# Designing a minibinder against a Bacillales DUF1659 protein

The site on this DUF1659 domain-containing protein from Bacillales posed a mixed chemical problem. A helix presented isoleucines and leucines, with an aspartate at one end, while the neighbouring loop offered hydrogen-bonding groups. A binder had to cover the greasy surface without leaving those polar groups stripped of water and unpaired.

Target sequence: MTPETTSLQLVFEDGVDELGNPIFYSRRFNNINVEASDDDIQTIASALASLSADALSGATRRNDYSLLPVESD

Starting binder, 76 residues: SEEEAMARALFVFYTKEQLEEIFKTYSKEDLEKAFDLAIDAAEGKASEKEVEEITKGFSKELREFFFVLLVGVKAQ

Folding the sequences together gives this model.
């Protein structure tokens, strides 16, 4: 089953707070090719992270599937 | 190869149909500028100032296309 949409979310760490907890922020890339392989997306995520001064903490692919593929909603 | 790496990045961000439309929309000259500049920038042969000067004439779409190529070369 092919997703309707795919996005890539990168989570970066920007230091720690006063209690020693990591501070995180995210960057999202919408409109990722739904047919792109996980391996290719991971490779590209690593390259995108290399352009950032902050450490990459996570990379997540999100696929959204339409359960009503016809124009009925 | 740099071509394979760029192709990988292009297919992460674009469908085949979107790429076909880009190749119809832009001249061979503009597309070659984007390809060559991405390679030069990734290899450190073009400064940030040189990249800005060349890309300031690009449409938003062509600048995004160039960025994807650059990411692809850096992903090698």
């Amino acid at each position: 089953m092919t997703p309707e949409t795919t996005s890539l979310q990168l989570v970066f760490e920007d230091g720690v707070d006063e209690l020693g907890n990591p501070i995180f922020y995210s960057r999202r890339f919408n409109n990722i090719n739904v047919e792109a392989s996980d391996d290719d997306i991971q490779t590209i995520a690593s390259a995108l992270a290399s352009l950032s001064a902050d450490a990459l903490s996570g990379a997540t692919r999100r696929n959204d599937y339409s359960l009503l593929p016809v124009e009925s909603d | 190869s740099e071509e394979e790496a760029m192709a990988r990045a292009l297919f992460v961000f674009y469908t085949k149909e979107q790429l076909e439309e880009i190749f119809k929309t832009y001249s061979k000259e503009d597309l070659e500028k984007a390809f060559d500049l991405a390679i030069d920038a990734a290899e450190g042969k073009a400064s940030e100032k040189e990249v800005e000067e060349i890309t300031k004439g690009f449409s938003k779409e062509l600048r995004e296309f160039f960025f994807v190529l650059l990411v692809g070369v850096k992903a090698q």

All structures and effects on binding described here were computed, not measured.

In the starting model, binder helix 1 placed R8 against target D40 and T43, V12 against I32, D40, I41 and I44, and F13 against I32 and I44. The backbone of binder F11, V12 and Y14 hydrogen-bonded to N33 in the target loop. From binder helix 5, F67, V71 and K74 together covered target I44, L48 and L51. Each variant was made from the best design so far and compared with it.

## 1. A9L and F13I

Incorporating A9L and F13I was predicted to reduce affinity sharply. In binder helix 1, A9 had grazed target I44, while F13 had rested on I32 and I44. The variant could not be placed reliably on the target, so its new contacts were unknown. Leucine may have crowded a tight space, or the branched isoleucine may have covered less than the ring had.

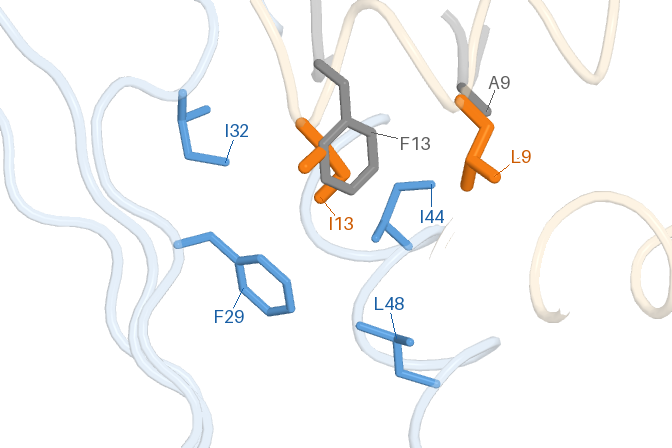
Binder edits F13I and A9L near target F29, I32, I44 and L48, with old side chains gray, new ones orange and target residues blue. Throughout, dashed lines are the polar contacts of just the one model drawn; the description keeps to bonds found in a majority of the models.

## 2. V12E, Y14F and K74N

On this prediction, V12E, Y14F and K74N would make binding much weaker. No convincing complex emerged. Binder V12 had sat among target isoleucines and beside D40, where a glutamate would face both desolvation and a like charge. That made it the natural suspect, although the edits to binder Y14, bonded to target N33, and K74, lying on target L51, could also have contributed.

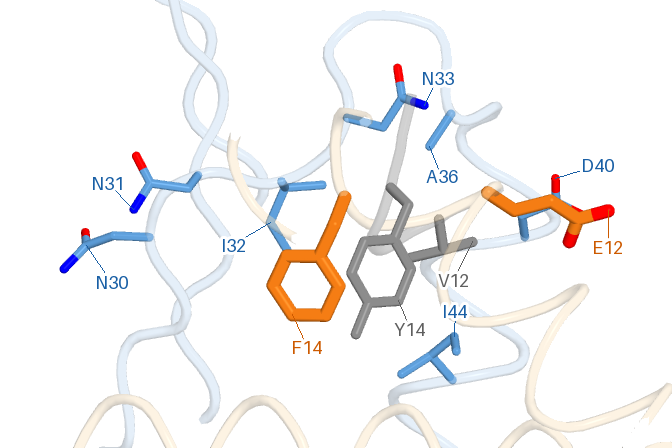
Binder edits V12E and Y14F beside target residues including I32, N33, D40 and I44.

## 3. F13Y and F67M

Carrying F13Y and F67M, the binder was predicted to bind far less readily. Binder F13 had covered target I32 and I44, and F67 in helix 5 had covered L48 and L51; the variant had no dependable binding mode. Tyrosine may have pushed a hydroxyl into nonpolar surroundings, while methionine replaced a rigid ring with a flexible chain. Either could have loosened the fit.

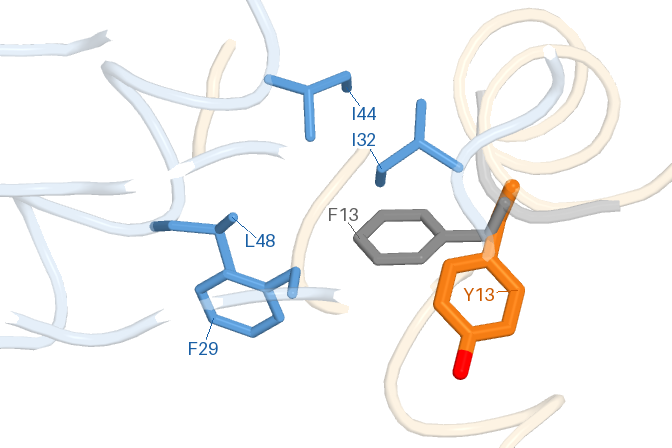
Binder edit F13Y, laid onto the earlier design's pose, with target F29, I32, I44 and L48.

## 4. A9Q, F11D and V71M

Given A9Q, F11D and V71M, the expected binding was greatly diminished. Binder A9 had lightly met target I44, F11 had bonded to N33, and V71 had nestled against I44 and L48. With the variant's position uncertain, the cause could only be inferred. Longer side chains at 9 and 71 may have competed for room around target I44, and aspartate may have destabilized the end of helix 1.

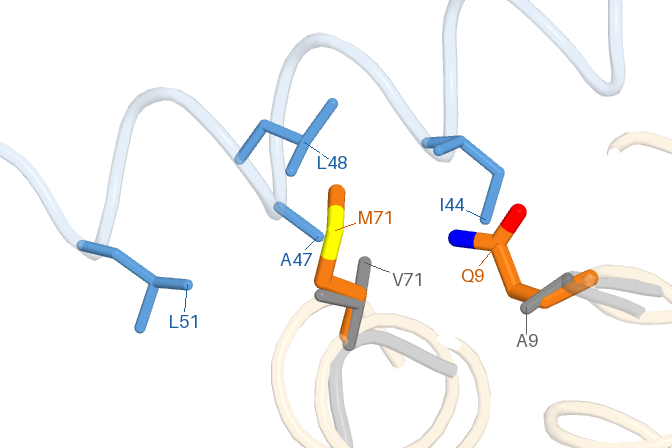
Binder edits V71M and A9Q, superimposed on the earlier pose, with target I44, A47, L48 and L51.

## 5. Y14F and A75I

After Y14F and A75I, the binder showed a large loss in predicted affinity. Binder A75, in helix 5, had skimmed target T43, I44 and A47, so isoleucine might have held the helices apart. Y14 had bonded to target N33 through its backbone, which phenylalanine could also do, though the lost hydroxyl might have mattered to the fold. There was no trustworthy complex to distinguish these ideas.

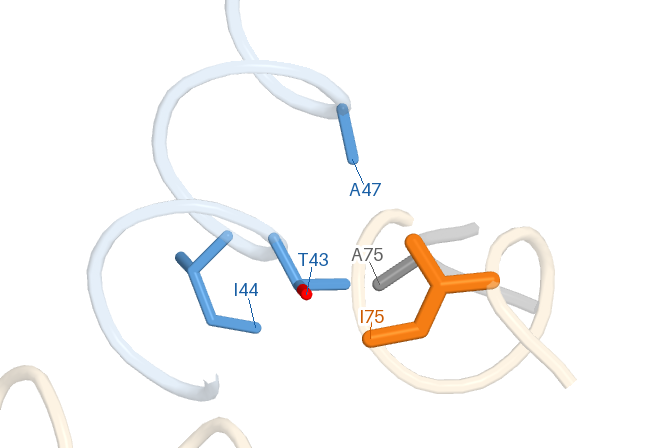
Binder edit A75I opposite target T43, I44 and A47.

## 6. R8E and Y14L

Once R8E and Y14L were introduced, the design became a far weaker binder in the prediction. Binder R8 had lain against target D40 and T43, forming a salt bridge with D40. Reversing its charge plausibly turned attraction into repulsion. Leucine at 14 might also have disturbed the binder loop facing target N33, and no clear docking arrangement remained to inspect.

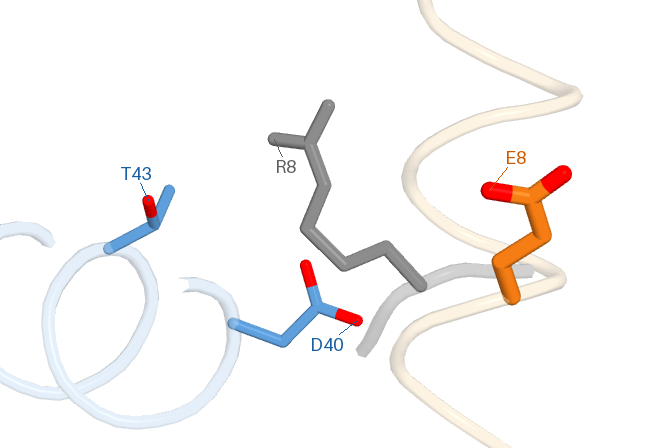
Binder edit R8E, overlaid on the earlier pose, with target D40 and T43.

## 7. F11D, F67V and A75E

Incorporating F11D, F67V and A75E cut the computed affinity severely, leaving the starting sequence as the best design so far. The interface was no longer well defined. Valine at binder 67 probably lacked the ring's reach toward target L48 and L51. The other edits added acids where the binder had met target N33 and approached I44, charges that could be costly to bury.

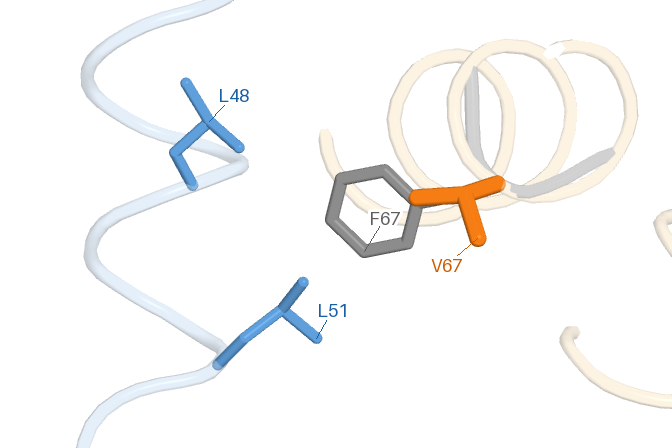
Binder edit F67V, placed on the earlier pose, with target L48 and L51.

## 8. F66A and K74A

On this prediction, F66A and K74A would make binding stronger, and both were carried forward. Binder position 66 had no persistent target contact before or after, while alanine at 74 still met target L51. Nearby, binder L70 gained contact with L51 as F67 lost it. Trimming these side chains may have let helix 5 settle differently, and removing a charge beside a leucine may have helped, but neither edit was tested alone.

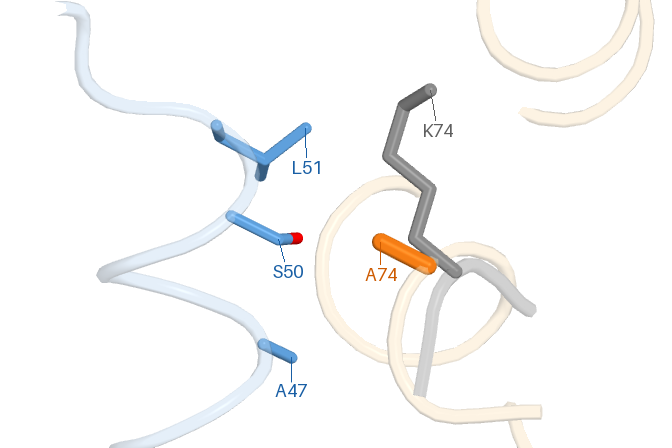
Binder edit K74A beside target A47, S50 and L51.

## 9. R8H and A9K

With R8H and A9K, the binder was expected to engage the target much less readily. In the best design so far, R8 had rested on target D40 and A9 had brushed I44. The variant found no reliable placement. Histidine, shorter and mostly neutral, was probably a poor substitute beside the aspartate, while lysine brought bulk and charge toward a hydrophobic residue.

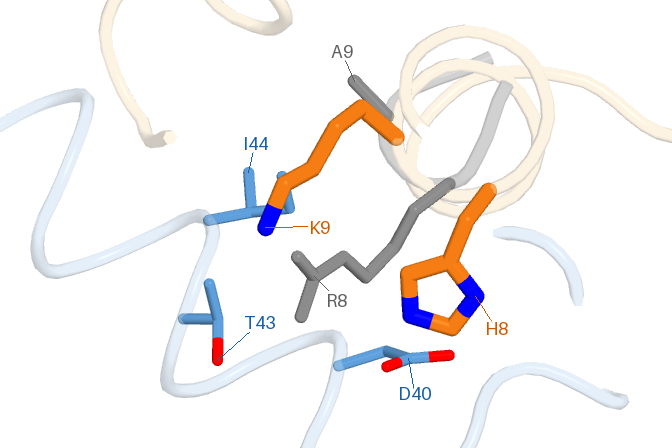
Binder edits R8H and A9K, laid onto the earlier pose, with target D40, T43 and I44.

## 10. F11L, D36R and A46I

Given F11L, D36R and A46I, the expected binding improved, and this became the best design so far. Binder L11 kept the backbone hydrogen bond to target N33. Position 36 in helix 3 and position 46 in a loop made no lasting target contact in either design. The contacts therefore did not explain the gain; an effect on the binder's own fold was possible.

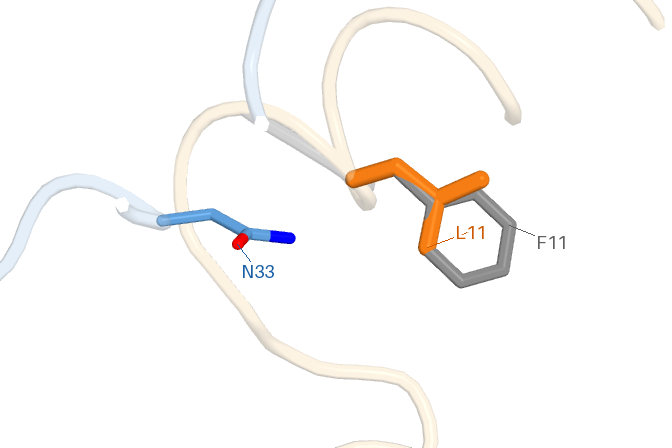
Binder edit F11L next to target N33.

## 11. A41H and L70I

After A41H and L70I, predicted affinity was roughly level with the best design so far, and neither edit was kept. Binder H41, in helix 3, just reached target L51, which alanine had not done consistently. Meanwhile, isoleucine at 70 only grazed L51, where leucine had sat firmly. A small gain and loss may have cancelled, or neither contact mattered much.

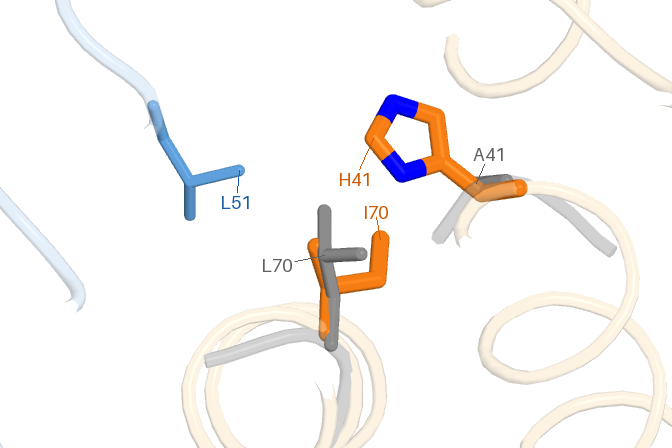
Binder edits L70I and A41H around target L51.

## 12. L11H, A41H and L70I

Once L11H, A41H and L70I were introduced, the modelled binder was neither appreciably tighter nor weaker, and the variant was set aside. Binder H41 and I70 again made only glancing contact with target L51. Histidine at 11 preserved the hydrogen bond to target N33, as was reasonable for an interaction made by the main chain.

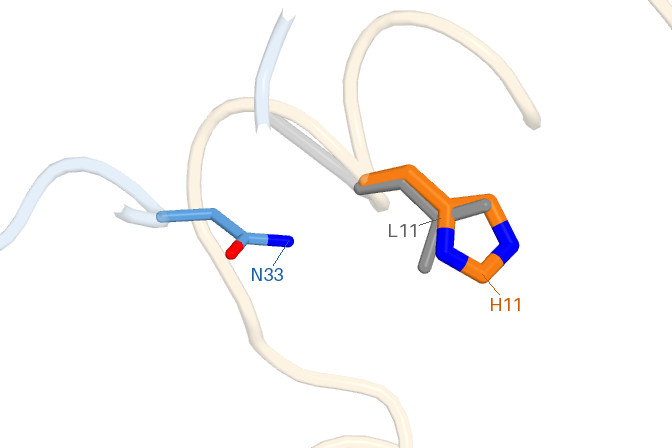
Binder edit L11H beside target N33.

## 13. E2Y, L11H and L70I

Incorporating E2Y, L11H and L70I left computed affinity about the same, so the design from variant 10 stayed in place. Binder position 2, early in helix 1, had no regular target contact as either residue. H11 retained the bond to target N33, and I70 again eased away from L51. With H41 absent this time, close packing at 70 looked dispensable.

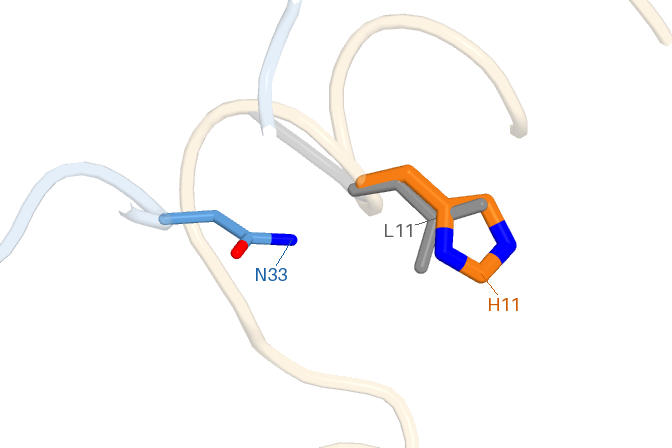
Binder edit L11H in this variant, shown with target N33.

## 14. A9W, V71Y and A74F

On this prediction, A9W, V71Y and A74F would make binding far weaker. Binder A9 had been just within reach of target I44, V71 had contacted I44 and L48, and A74 had contacted L51. No credible complex formed with the aromatic replacements. They probably overfilled the space between closely approaching helices, although the damage could not be assigned to any one ring.

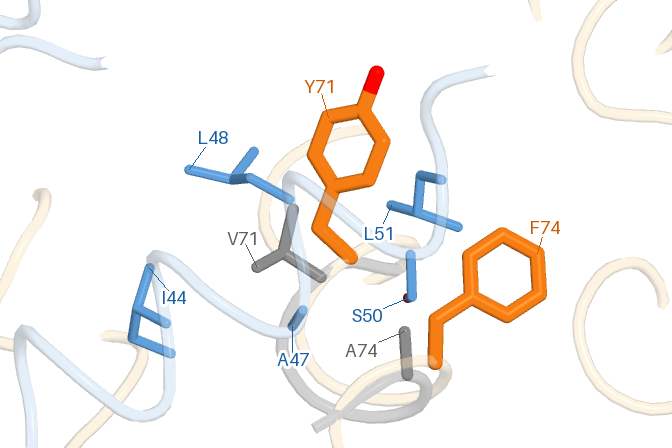
Binder edits V71Y and A74F, superimposed on the earlier pose, with target I44, A47, L48, S50 and L51.

## 15. A5G and L11H

Carrying A5G and L11H, the binder was predicted to bind more readily, and both edits were retained. Binder position 5, in helix 1, made no sustained target contact before or after, and H11 bonded to target N33 as L11 had. The contacts offered no explanation. L11H had appeared in variants 12 and 13 without a gain, which pointed toward A5G or the combination, but glycine was never tested alone.

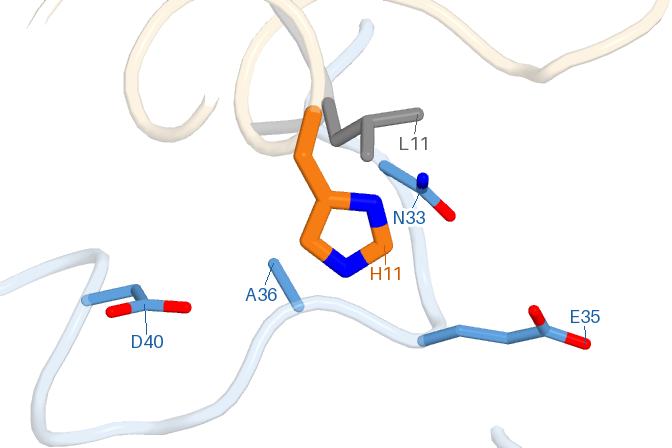
Binder edit L11H near target N33, E35, A36 and D40.

## 16. H11G, R36K and E43K

Given H11G, R36K and E43K, the expected binding was essentially unaltered, and the edits were not adopted. Binder positions 36 and 43, in helix 3, remained without stable target contacts. Even glycine at 11 maintained the hydrogen bond to target N33, suggesting that the backbone's position mattered more than the histidine ring.

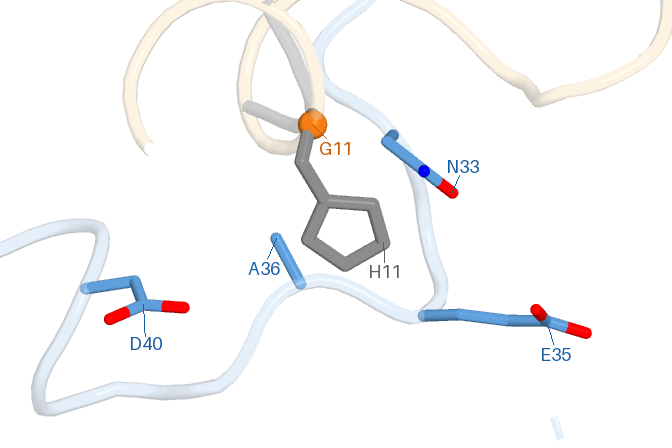
Binder edit H11G near target N33, E35, A36 and D40.

## The final design

The best design overall was variant 15, with predicted binding far better than at the start. It carried A5G, F11H (by way of leucine), D36R, A46I, F66A and K74A.

Final sequence: SEEEGMARALHVFYTKEQLEEIFKTYSKEDLEKAFRLAIDAAEGKISEKEVEEITKGFSKELREFAFVLLVGVAAQ

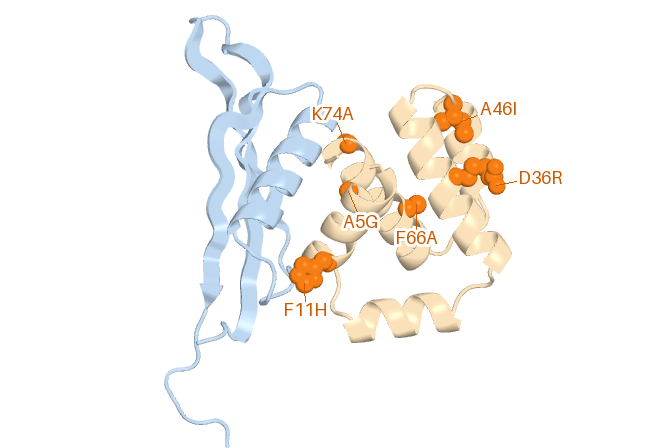
The whole final complex, with the target pale blue, the binder pale orange and side chains that differ from the start as orange spheres.

## What this target wants from a binder

The predictions favored a close hydrophobic fit with polar anchors alongside it. In the confidently modelled final interface, binder V12 lay against target I32, D40, I41 and I44, and F13 against F29, I32 and I44. On helix 5, F67 met target L48, V71 met I44, L48 and L51, and both L70 and A74 met L51. The favored pattern was thus compact valines at 12 and 71, phenylalanines at 13 and 67, leucine or isoleucine at 70, and alanines at 9, 74 and 75.

For the polar groups, the predictions favored arginine at binder 8, salt-bridged to target D40, and a backbone at 11, 12 and 14 positioned to bond with target N33. Position 11 accepted phenylalanine, leucine, histidine and glycine, whereas aspartate appeared only in variants with large predicted losses, as did replacements of Y14.

The changes to avoid appeared to be acids near target D40, added bulk or charge against the hydrophobic helix, and replacement of the binder's interface phenylalanines at 13 and 67. Because every variant combined edits, these preferences remained inferences. The predicted gains came with R8, V12, F13, F67 and V71 left intact while residues around and away from them changed.